The target is a peptidase inhibitor from Streptomyces sp. WZ.A104, possibly one domain of a longer protein: MTFAVGGVMTTGTAASASTAGQADHGCESGWVCIYQGWEEWAASTPEHKYYRYGTYKFYNEFDIHMAFNNQTGGAKAYLCRNSNGTNCDKLLVADGVYSVNLTPYNSIKLTP

The binder is a nanobody of 124 residues, which begins as: QVQLQESGGGLVQAGGSLRLSCATSTHNLSNYVMAWFRQAPGKEREFVAVLEWDDDITDYANSVKNRFTISRDNAKNTVYLQMNSLKPEDTAVYYCAAFEVLEGGGYLPGFDNWGQGTQVTVSS

Here is the predicted structure of the unmutated complex.
């Protein structure tokens, strides 16, 4: 079982505090984050956050999402068509924000 | 640096319509993701609508879905926000923003350009 921290911070006060740090959009340095869409990206409310290198399975992630690779040291994140972290054809480079259709993807793999 | 100038704001009654325009200094809008944001008094700036460089990709804030439409005219280097069925809650300064798309389809946070905004006031 891969460990992933997912969720949306929904309290108004917490959302205001998160937007005060909007430079990282709720995706702290070293993390890779997935957002349901542009609204959640702008509101700094990621759906999922991943930290350690490894493969993290998606469960029913459909349609356009935002992905932010805020890892350090040029570390990479890949979207993979198989849930075991293979058949990876979309690279998310560090510091990059991407709008991606997640329907064909079943995992994300974080690497150095 | 792309320069952005919003226009078309004003006072309108609830239920009415307005069309905002964002004139851009670029001759190549396809290099940018274009978005509208708004800021009501005492609130943080919030997302309204986005049009990605591929015209088939748009997204909207839930509060404006089915009432607002973002579009562009590449010949005029202009982006529009058509606002229908306006509500008092839509009262805000509306900002146009541009996010330069990098090779490979991503963009860098913090390298965005903003207009000065246009006021929209919806009276009940």
């Amino acid at each position: 079982m891969t460990f992933a921290v997912g969720g949306v911070m929904t309290t108004g006060t917490a959302a205001s505090a998160s937007t005060a740090g909007q430079a990282d959009h709720g995706c702290e340095s070293g993390w890779v984050c997935i957002y349901q869409g542009w609204e959640e990206w702008a509101a700094s409310t990621p759906e999922h956050k991943y930290y350690r290198y490894g493969t993290y399975k998606f469960y029913n992630e459909f349609d356009i999402h935002m992905a932010f690779n805020n890892q350090t040291g040029g570390a990479k994140a890949y979207l993979c068509r198989n849930s075991n972290g293979t058949n990876c054809d979309k690279l998310l480079v560090a510091d990059g924000v991407y709008s991606v259709n997640l329907t064909p993807y079943n995992s994300i793999k974080l690497t150095p | 640096q792309v320069q952005l100038q919003e226009s078309g704001g004003g006072l309108v009654q609830a239920g009415g319509s307005l069309r905002l325009s964002c004139a851009t200094s670029t001759h190549n809008l396809s290099n940018y993701v274009m978005a509208w944001f708004r800021q009501a008094p005492g609130k943080e700036r919030e997302f309204v609508a986005v049009l990605e460089w591929d015209d088939d990709i748009t997204d909207y804030a839930n509060s404006v879905k089915n009432r607002f439409t973002i579009s562009r005219d590449n010949a005029k280097n202009t982006v529009y926000l058509q606002m229908n069925s306006l509500k008092p809650e839509d009262t805000a300064v509306y900002y146009c923003a541009a996010f330069e798309v990098l090779e490979g389809g991503g963009y860098l946070p913090g390298f965005d350009n903003w207009g000065q905004g246009t006021q929209v006031t919806v009276s009940s």

Residues are numbered sequentially along each chain. Every structure here is modelled, and every change in binding is a prediction, not a measurement. Each variant is compared with the baseline, the best predicted design up to that point.

The target's site is largely greasy and aromatic. A helix supplies Trp38, Glu39, Trp41 and Ala42, and nearby strands supply Met66, Phe68, Lys90, Asp95, Val97 and Ser99. Target Trp38 is the centrepiece: binder Val33, Phe47, Val50, Phe99 and Tyr107 all lie against it, and binder Glu52 hydrogen-bonds to it and to target Ser99. Around this core, binder Phe37 meets target Ala42, while Phe47 and the backbone of Asn62 both reach target Glu39. In the long CDR3 loop, Tyr107 also covers target Met66 and pairs backbone to backbone with Val97. Binder Pro109 touches target Trp41, Phe68 and Val97, Leu108 sits on Asp95, and the backbone of Gly104 hydrogen-bonds to Lys90.

The first variant carries G110D, late in CDR3. Its predicted binding is about level, so the baseline stays. Binder Gly110 has no steady target contact, and Asp110 only grazes target Ala23, a small nonpolar residue that probably offers a charge little. The pose shifts: binder Phe99 gains target Trp41 and the backbone of Pro109 bonds to His25, but Leu108 leaves Asp95 and Pro109 leaves Trp41.

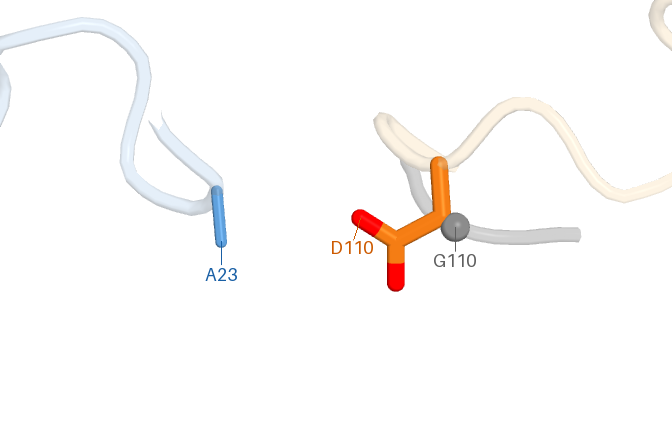
G110D in close-up, with the old side chain in gray, the new one in orange and target Ala23 in blue. Each close-up shows one of several predicted models, with close polar atoms joined by dashes; the text follows the consensus of the predictions, so the two can differ.

Next comes G105A, also in CDR3. It is a poorer predicted binder, and the baseline stays. Binder Gly105 lies lightly by target Tyr98; Ala105 gains a backbone hydrogen bond there. The pose moves, however, and binder Pro109 loses target Trp41 and Phe68. Lost nonpolar contact may outweigh the new bond.

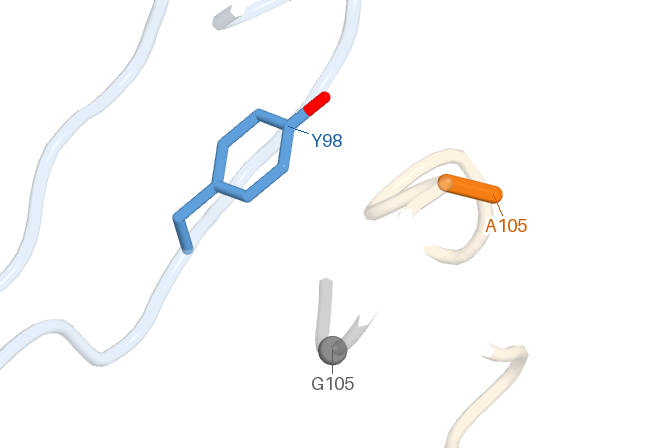
G105A beside target Tyr98, with the old binder laid onto the new pose.

Another variant pairs E52F in CDR2 with L108Y in CDR3. The calculation strongly disfavors it, and it is dropped. In the baseline, binder Glu52 hydrogen-bonds to target Trp38 and Ser99, and Leu108 rests on Asp95. With both edits, the model finds no reliable arrangement. A phenylalanine side chain cannot replace Glu52's hydrogen bonds, which may contribute, but the two edits cannot be separated.

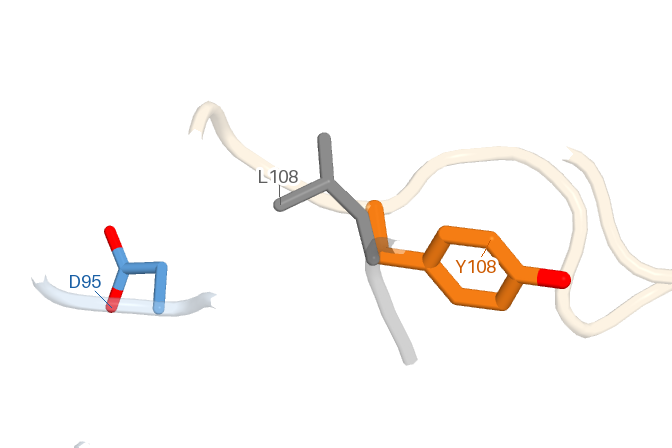
L108Y near target Asp95, with the variant laid onto the earlier design's pose.

Y107W exchanges one aromatic residue for another at the heart of CDR3. Computed binding goes up, and this variant becomes the baseline. Binder Trp107 keeps Tyr107's contacts with target Trp38, Met66 and Val97, including the backbone pairing, and adds Ser99. The pose shifts and Pro109 loses target Trp41. The larger aromatic surface plausibly explains the gain.

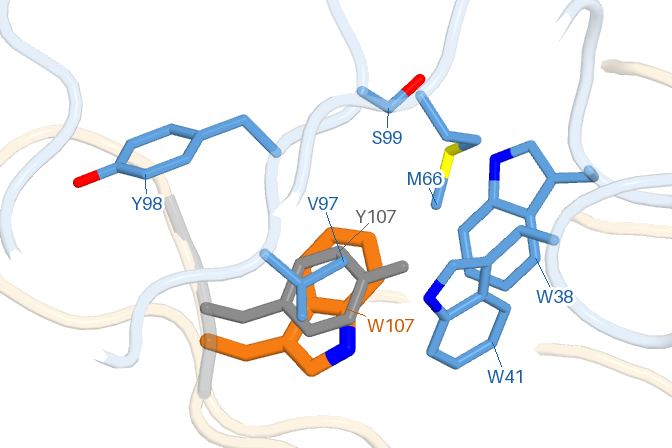
Y107W among target Trp38, Trp41, Met66, Val97, Tyr98 and Ser99, with the old binder laid onto the new pose.

D59Y in CDR2 is then combined with W107Q. The result is a large predicted loss, and the baseline stays. Binder Asp59 only brushes target Trp38, whereas Trp107 covers Trp38, Met66, Val97 and Ser99. The variant has no dependable pose. Replacing a large aromatic with polar glutamine is a likely contributor, though D59Y may share the blame.

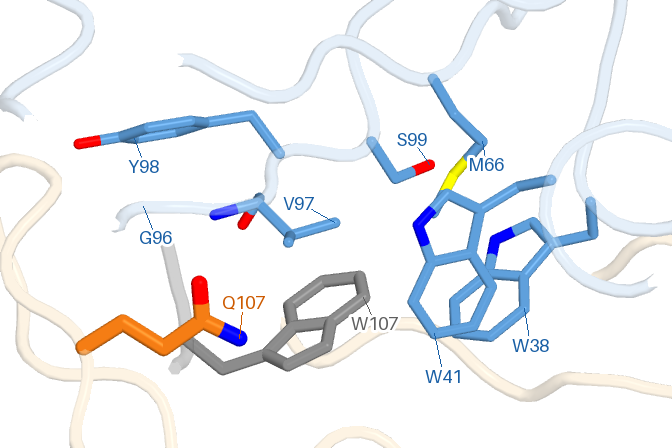
W107Q against target Trp38, Trp41, Met66, Val97 and neighboring residues, with the variant laid onto the earlier design's pose.

G106R puts a long, charged side chain beside position 107. The modelled interaction is essentially unchanged, and the edit is not carried forward. Binder Gly106 lies lightly against target Val97 and Tyr98, while Arg106 makes fuller contact with Val93, Gly96 and Tyr98. These added contacts bring no predicted benefit, and nothing in the model shows why.

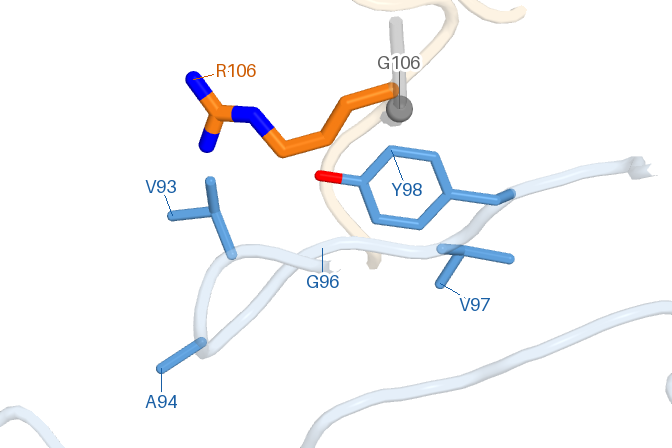
G106R in close-up with target Val93, Ala94, Gly96, Val97 and Tyr98.

The same G106R now appears together with D59Q. This variant is favored by the calculation and becomes the baseline, with both edits. Binder Gln59 lies against target Trp38 and its side chain hydrogen-bonds to that residue's backbone, where Asp59 made only slight contact. Arg106 again meets Val93, Gly96 and Tyr98, and after a shift in pose binder Phe37 reaches Trp38. Since G106R alone changes little on the same baseline, the gain points to D59Q, or to the two working together.

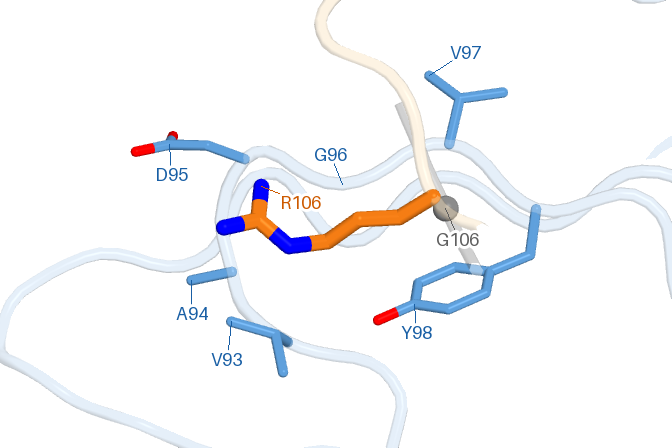
G106R in the variant that also carries D59Q, with target Val93, Ala94, Asp95, Gly96, Val97 and Tyr98.

R106D and W107L change two neighbors in CDR3. The modelled interaction gets weaker, and the baseline stays. Binder Asp106 only skims target Val97 and Tyr98. Leu107 keeps slight contact with Val97 but loses Trp38, Met66 and the backbone pairing. As the pose moves, Phe37 leaves Trp38 and Pro109 leaves Phe68 and Val97. Leucine is greasy but smaller than tryptophan and not aromatic, which may matter; the share due to R106D is unknown.

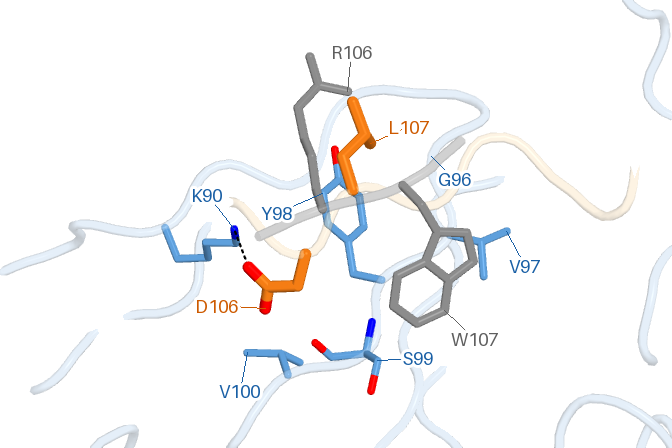
R106D and W107L near target Lys90, Gly96, Val97, Tyr98, Ser99 and Val100, with the old binder laid onto the new pose.

E52M and L108F are tried together. They give a predicted loss, and neither is kept. Binder Met52 has only faint contact with target Trp38 and Ser99, without Glu52's hydrogen bonds. Phe108 lies more firmly on Asp95 than Leu108 does, but an aromatic ring is a doubtful match for an acidic residue. The pose shifts too, and the loss cannot be assigned to either edit.

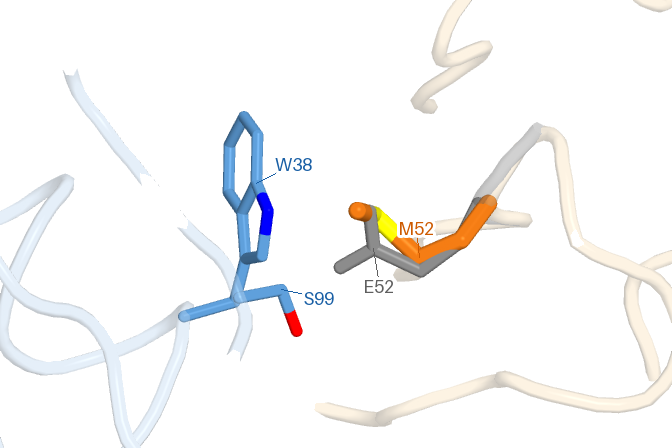
E52M beside target Trp38 and Ser99, with the old binder laid onto the new pose.

F99T acts alone in CDR3. It is disfavored by the calculation, and the baseline stays. Binder Phe99 lies against target Trp38; Thr99 has no steady target contact. A new hydrogen bond from binder Asn62 to Glu39 and contact between Phe111 and Trp38 do not make up for this, and Phe37 loses Ala42. Threonine is probably too small and polar to replace the ring.

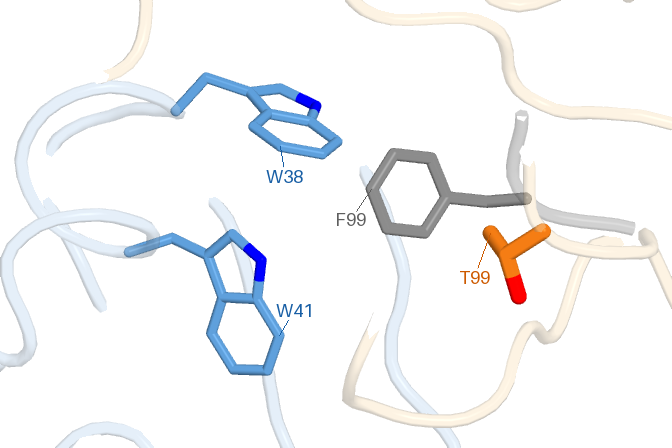
F99T in close-up with target Trp38 and Trp41.

F99R and W107D together replace two aromatic residues with charged ones. Predicted binding drops sharply, and the baseline stays. Binder Phe99 and Trp107 both cover target Trp38, and Trp107 also covers Met66 and Val97. The variant yields no trustworthy pose. Placing charge against this nonpolar surface is a likely cause, but the edits are not tested apart.

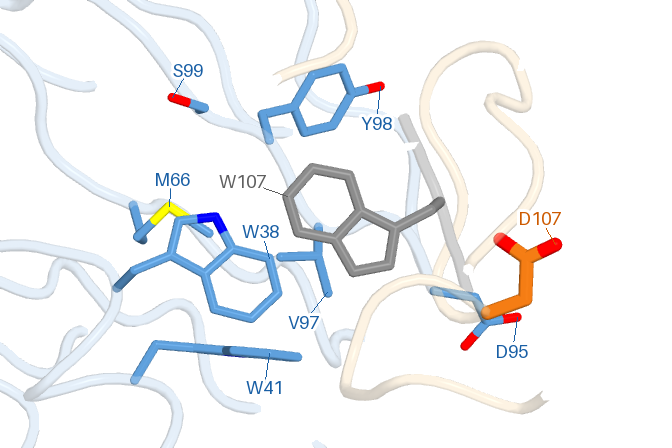
W107D near target Trp38, Trp41, Met66, Asp95, Val97, Tyr98 and Ser99, with the variant laid onto the earlier design's pose.

P109A trims a ring from the far end of the CDR3 contact. The calculation sees little difference, and the baseline stays. Binder Pro109 touches target Phe68 and Val97; Ala109 keeps only Phe68. Meanwhile Trp107 gains Ser99, which may offset the lost contact.

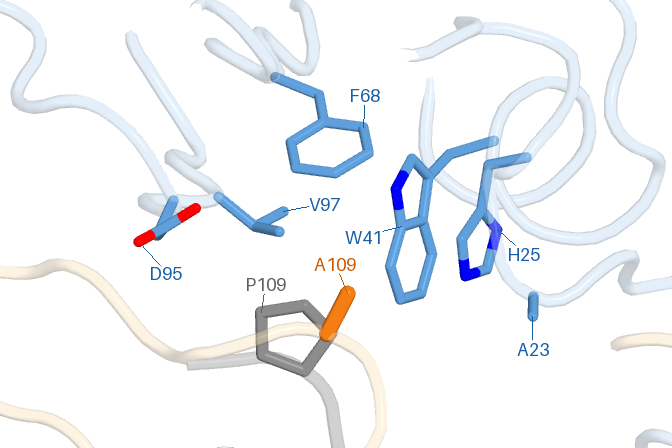
P109A in close-up with target Ala23, His25, Trp41, Phe68, Asp95 and Val97.

E52T is joined by R106Q. Computed binding holds steady, and neither edit is adopted. Binder Thr52 loses the hydrogen bonds to target Trp38 and Ser99, keeping a slight touch on Ser99. Gln106 stays against Gly96 and Tyr98 but leaves Val93. Trp107 gains Ser99 while Phe37 loses Trp38. Glutamine is still long and polar, which may be enough at 106.

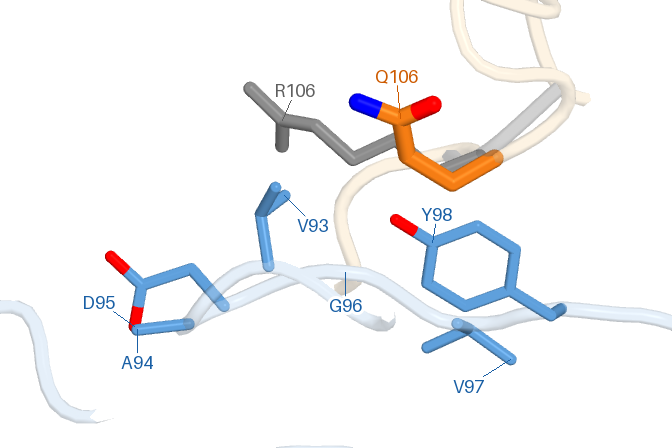
R106Q in close-up with target Val93, Ala94, Asp95, Gly96, Val97 and Tyr98.

G104F and G105S alter adjacent glycines. The variant is predicted to bind about as well as the baseline, which stays. Binder Gly104's backbone hydrogen bond to target Lys90 disappears, and Phe104 instead lies against Val93. Ser105, like Gly105, only skirts Val97 and Tyr98. The new nonpolar contact may compensate for the lost bond.

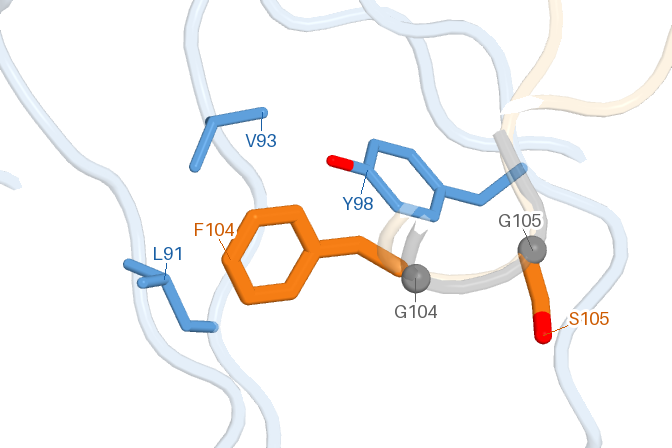
G104F and G105S in close-up with target Leu91, Val93 and Tyr98.

L108A shortens a side chain that now has only slight contact with target Asp95. The predicted result is a near tie, and the baseline stays. Ala108 has no steady contact. Elsewhere binder Ala35 gains Trp38, Phe99 gains Trp41 and Trp107 gains Ser99, while Val33 and Glu52 lose their contacts with Trp38 and Gly104 loses its bond to Lys90. With so little contact at the start, Leu108 probably has little to lose.

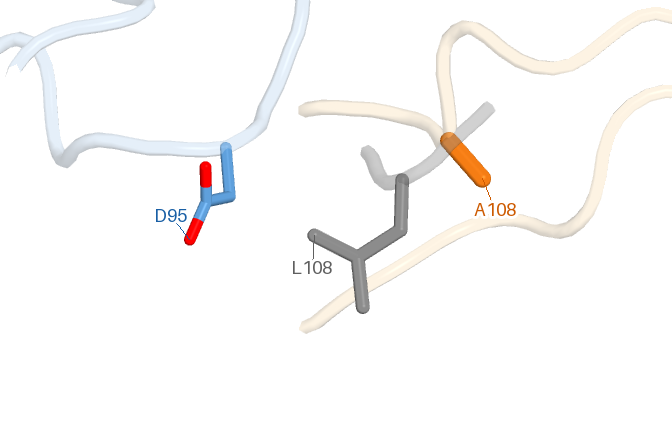
L108A in close-up with target Asp95.

N31R in CDR1 accompanies W107F. This is a better predicted binder and the new baseline, with both edits. Binder residue 31 has no steady target contact as either asparagine or arginine. Phe107 keeps target Trp38, Met66, Val97 and the backbone pairing, and adds Trp41, although Phe37 loses Trp38 and Arg106 loses Val93. The contacts point to the compact aromatic ring at 107, but N31R is never tested alone and its share stays open.

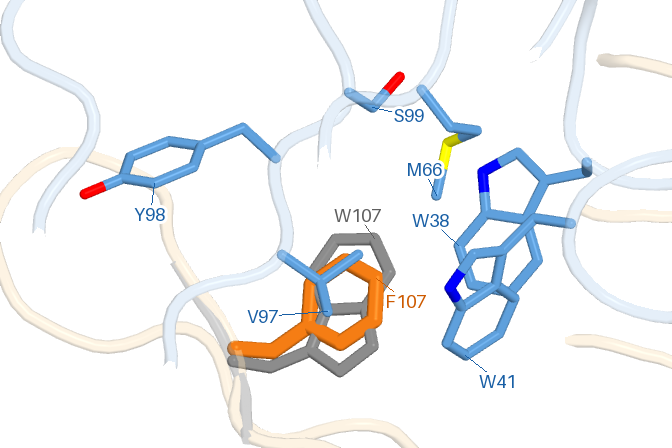
W107F in close-up with target Trp38, Trp41, Met66, Val97, Tyr98 and Ser99.

Q59D is combined with P109K. The outcome is a predicted loss, and the baseline stays. Binder Asp59 gives up Gln59's hydrogen bond to the backbone of target Trp38 and returns to slight contact. Lys109, by contrast, forms salt bridges with Asp24 and Asp95, hydrogen-bonds to Asn70 and still lies on Phe68, while Arg106 regains Val93. The lost glutamine contact may therefore cost more than the new charge pairs give, though the edits come together.

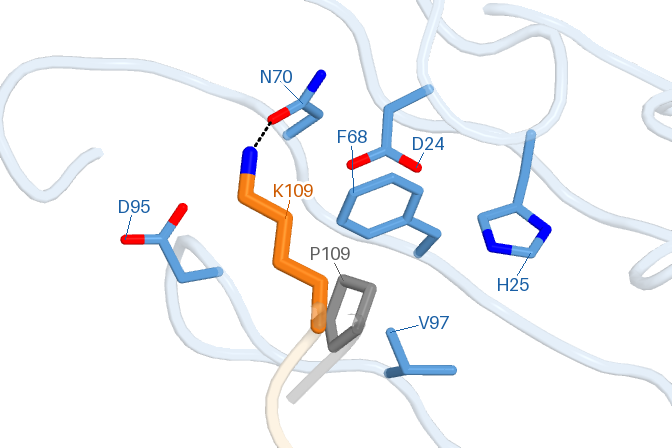
P109K in close-up with target Asp24, His25, Phe68, Asn70, Asp95 and Val97.

P109K returns, this time with F99I. Predicted binding barely moves, and the baseline stays. Lys109 again pairs with target Asp24 and Asp95 and lies on Phe68, and its backbone bonds to His25. Binder Ile99 loses Trp38 and Trp41, but Phe107 gains Tyr98 and Ser99, and Phe111 gains Trp38. These gains may balance the loss at 99.

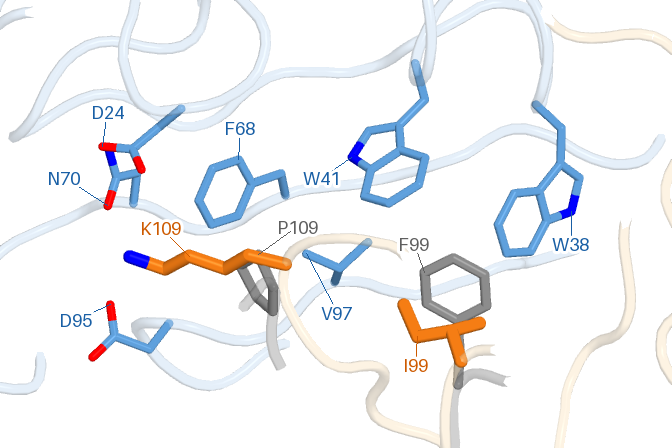
F99I and P109K in close-up with target Asp24, Trp38, Trp41, Phe68, Asn70, Asp95 and Val97.

G104A and R106F are made together. The variant comes out level with the baseline, which is retained. Binder Ala104 lacks the backbone hydrogen bond to target Lys90. Phe106 covers Gly96 and Tyr98, just as Arg106 does, while Trp53 gains Ser99 and Gly105 pairs with it backbone to backbone. An aromatic ring beside Tyr98 is a reasonable substitute for arginine's long chain.

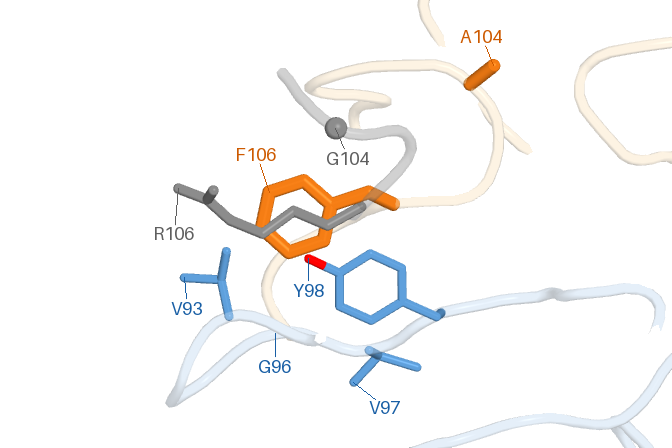
G104A and R106F in close-up with target Val93, Gly96, Val97 and Tyr98.

The best predicted design therefore combines N31R, D59Q, G106R and Y107F, and its computed binding is far better than the starting design's: QVQLQESGGGLVQAGGSLRLSCATSTHNLSRYVMAWFRQAPGKEREFVAVLEWDDDITQYANSVKNRFTISRDNAKNTVYLQMNSLKPEDTAVYYCAAFEVLEGGRFLPGFDNWGQGTQVTVSS

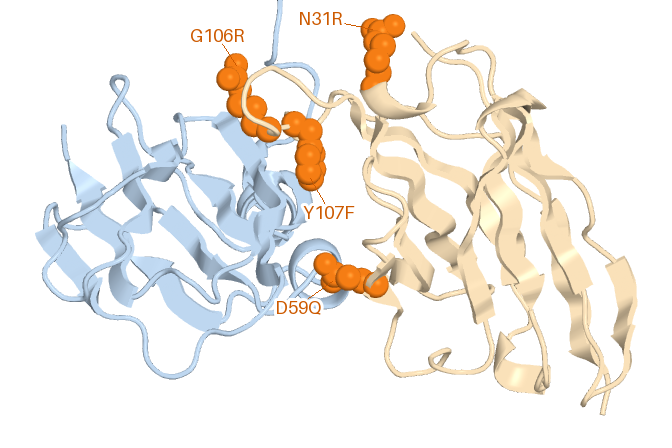
The whole final complex, with the target in pale blue, the binder in pale orange and the side chains that differ from the start as orange spheres.

Above all, the predictions favor an aromatic side chain at binder position 107, set against target Trp38, Met66 and Val97. Tyrosine, tryptophan and phenylalanine all hold this place, with phenylalanine in the best design. Leucine, glutamine and aspartate appear only in variants that lose, though always beside a second edit.

Position 59 favors glutamine, which can lie on target Trp38 and hydrogen-bond to its backbone. Aspartate makes weaker contact and does worse in the comparisons available. Position 99 favors a large nonpolar side chain: threonine alone costs binding in the model, while isoleucine is tolerated alongside P109K.

Other positions are more forgiving. At 106, arginine, glutamine and phenylalanine all keep contact with target Gly96 and Tyr98 at similar predicted strength, whereas aspartate appears only in a losing pair. At 109, alanine is tolerated, and lysine's salt bridges bring no clear gain. Leu108 can shrink to alanine, and the bond from Gly104 to target Lys90 seems dispensable. Glu52 is less certain: phenylalanine and methionine sit in losing pairs, yet threonine is tolerated in another. Gly105 disfavors alanine, though serine passes beside G104F.

Binder Val33, Phe37, Phe47, Val50 and Asn62 frame the site but are never varied, so their importance is untested. The predictions favor keeping the contacts around target Trp38 nonpolar and aromatic, with glutamine at the edge, and avoiding acidic or small polar side chains there. They also caution that a new contact, even a salt bridge, need not mean stronger predicted binding.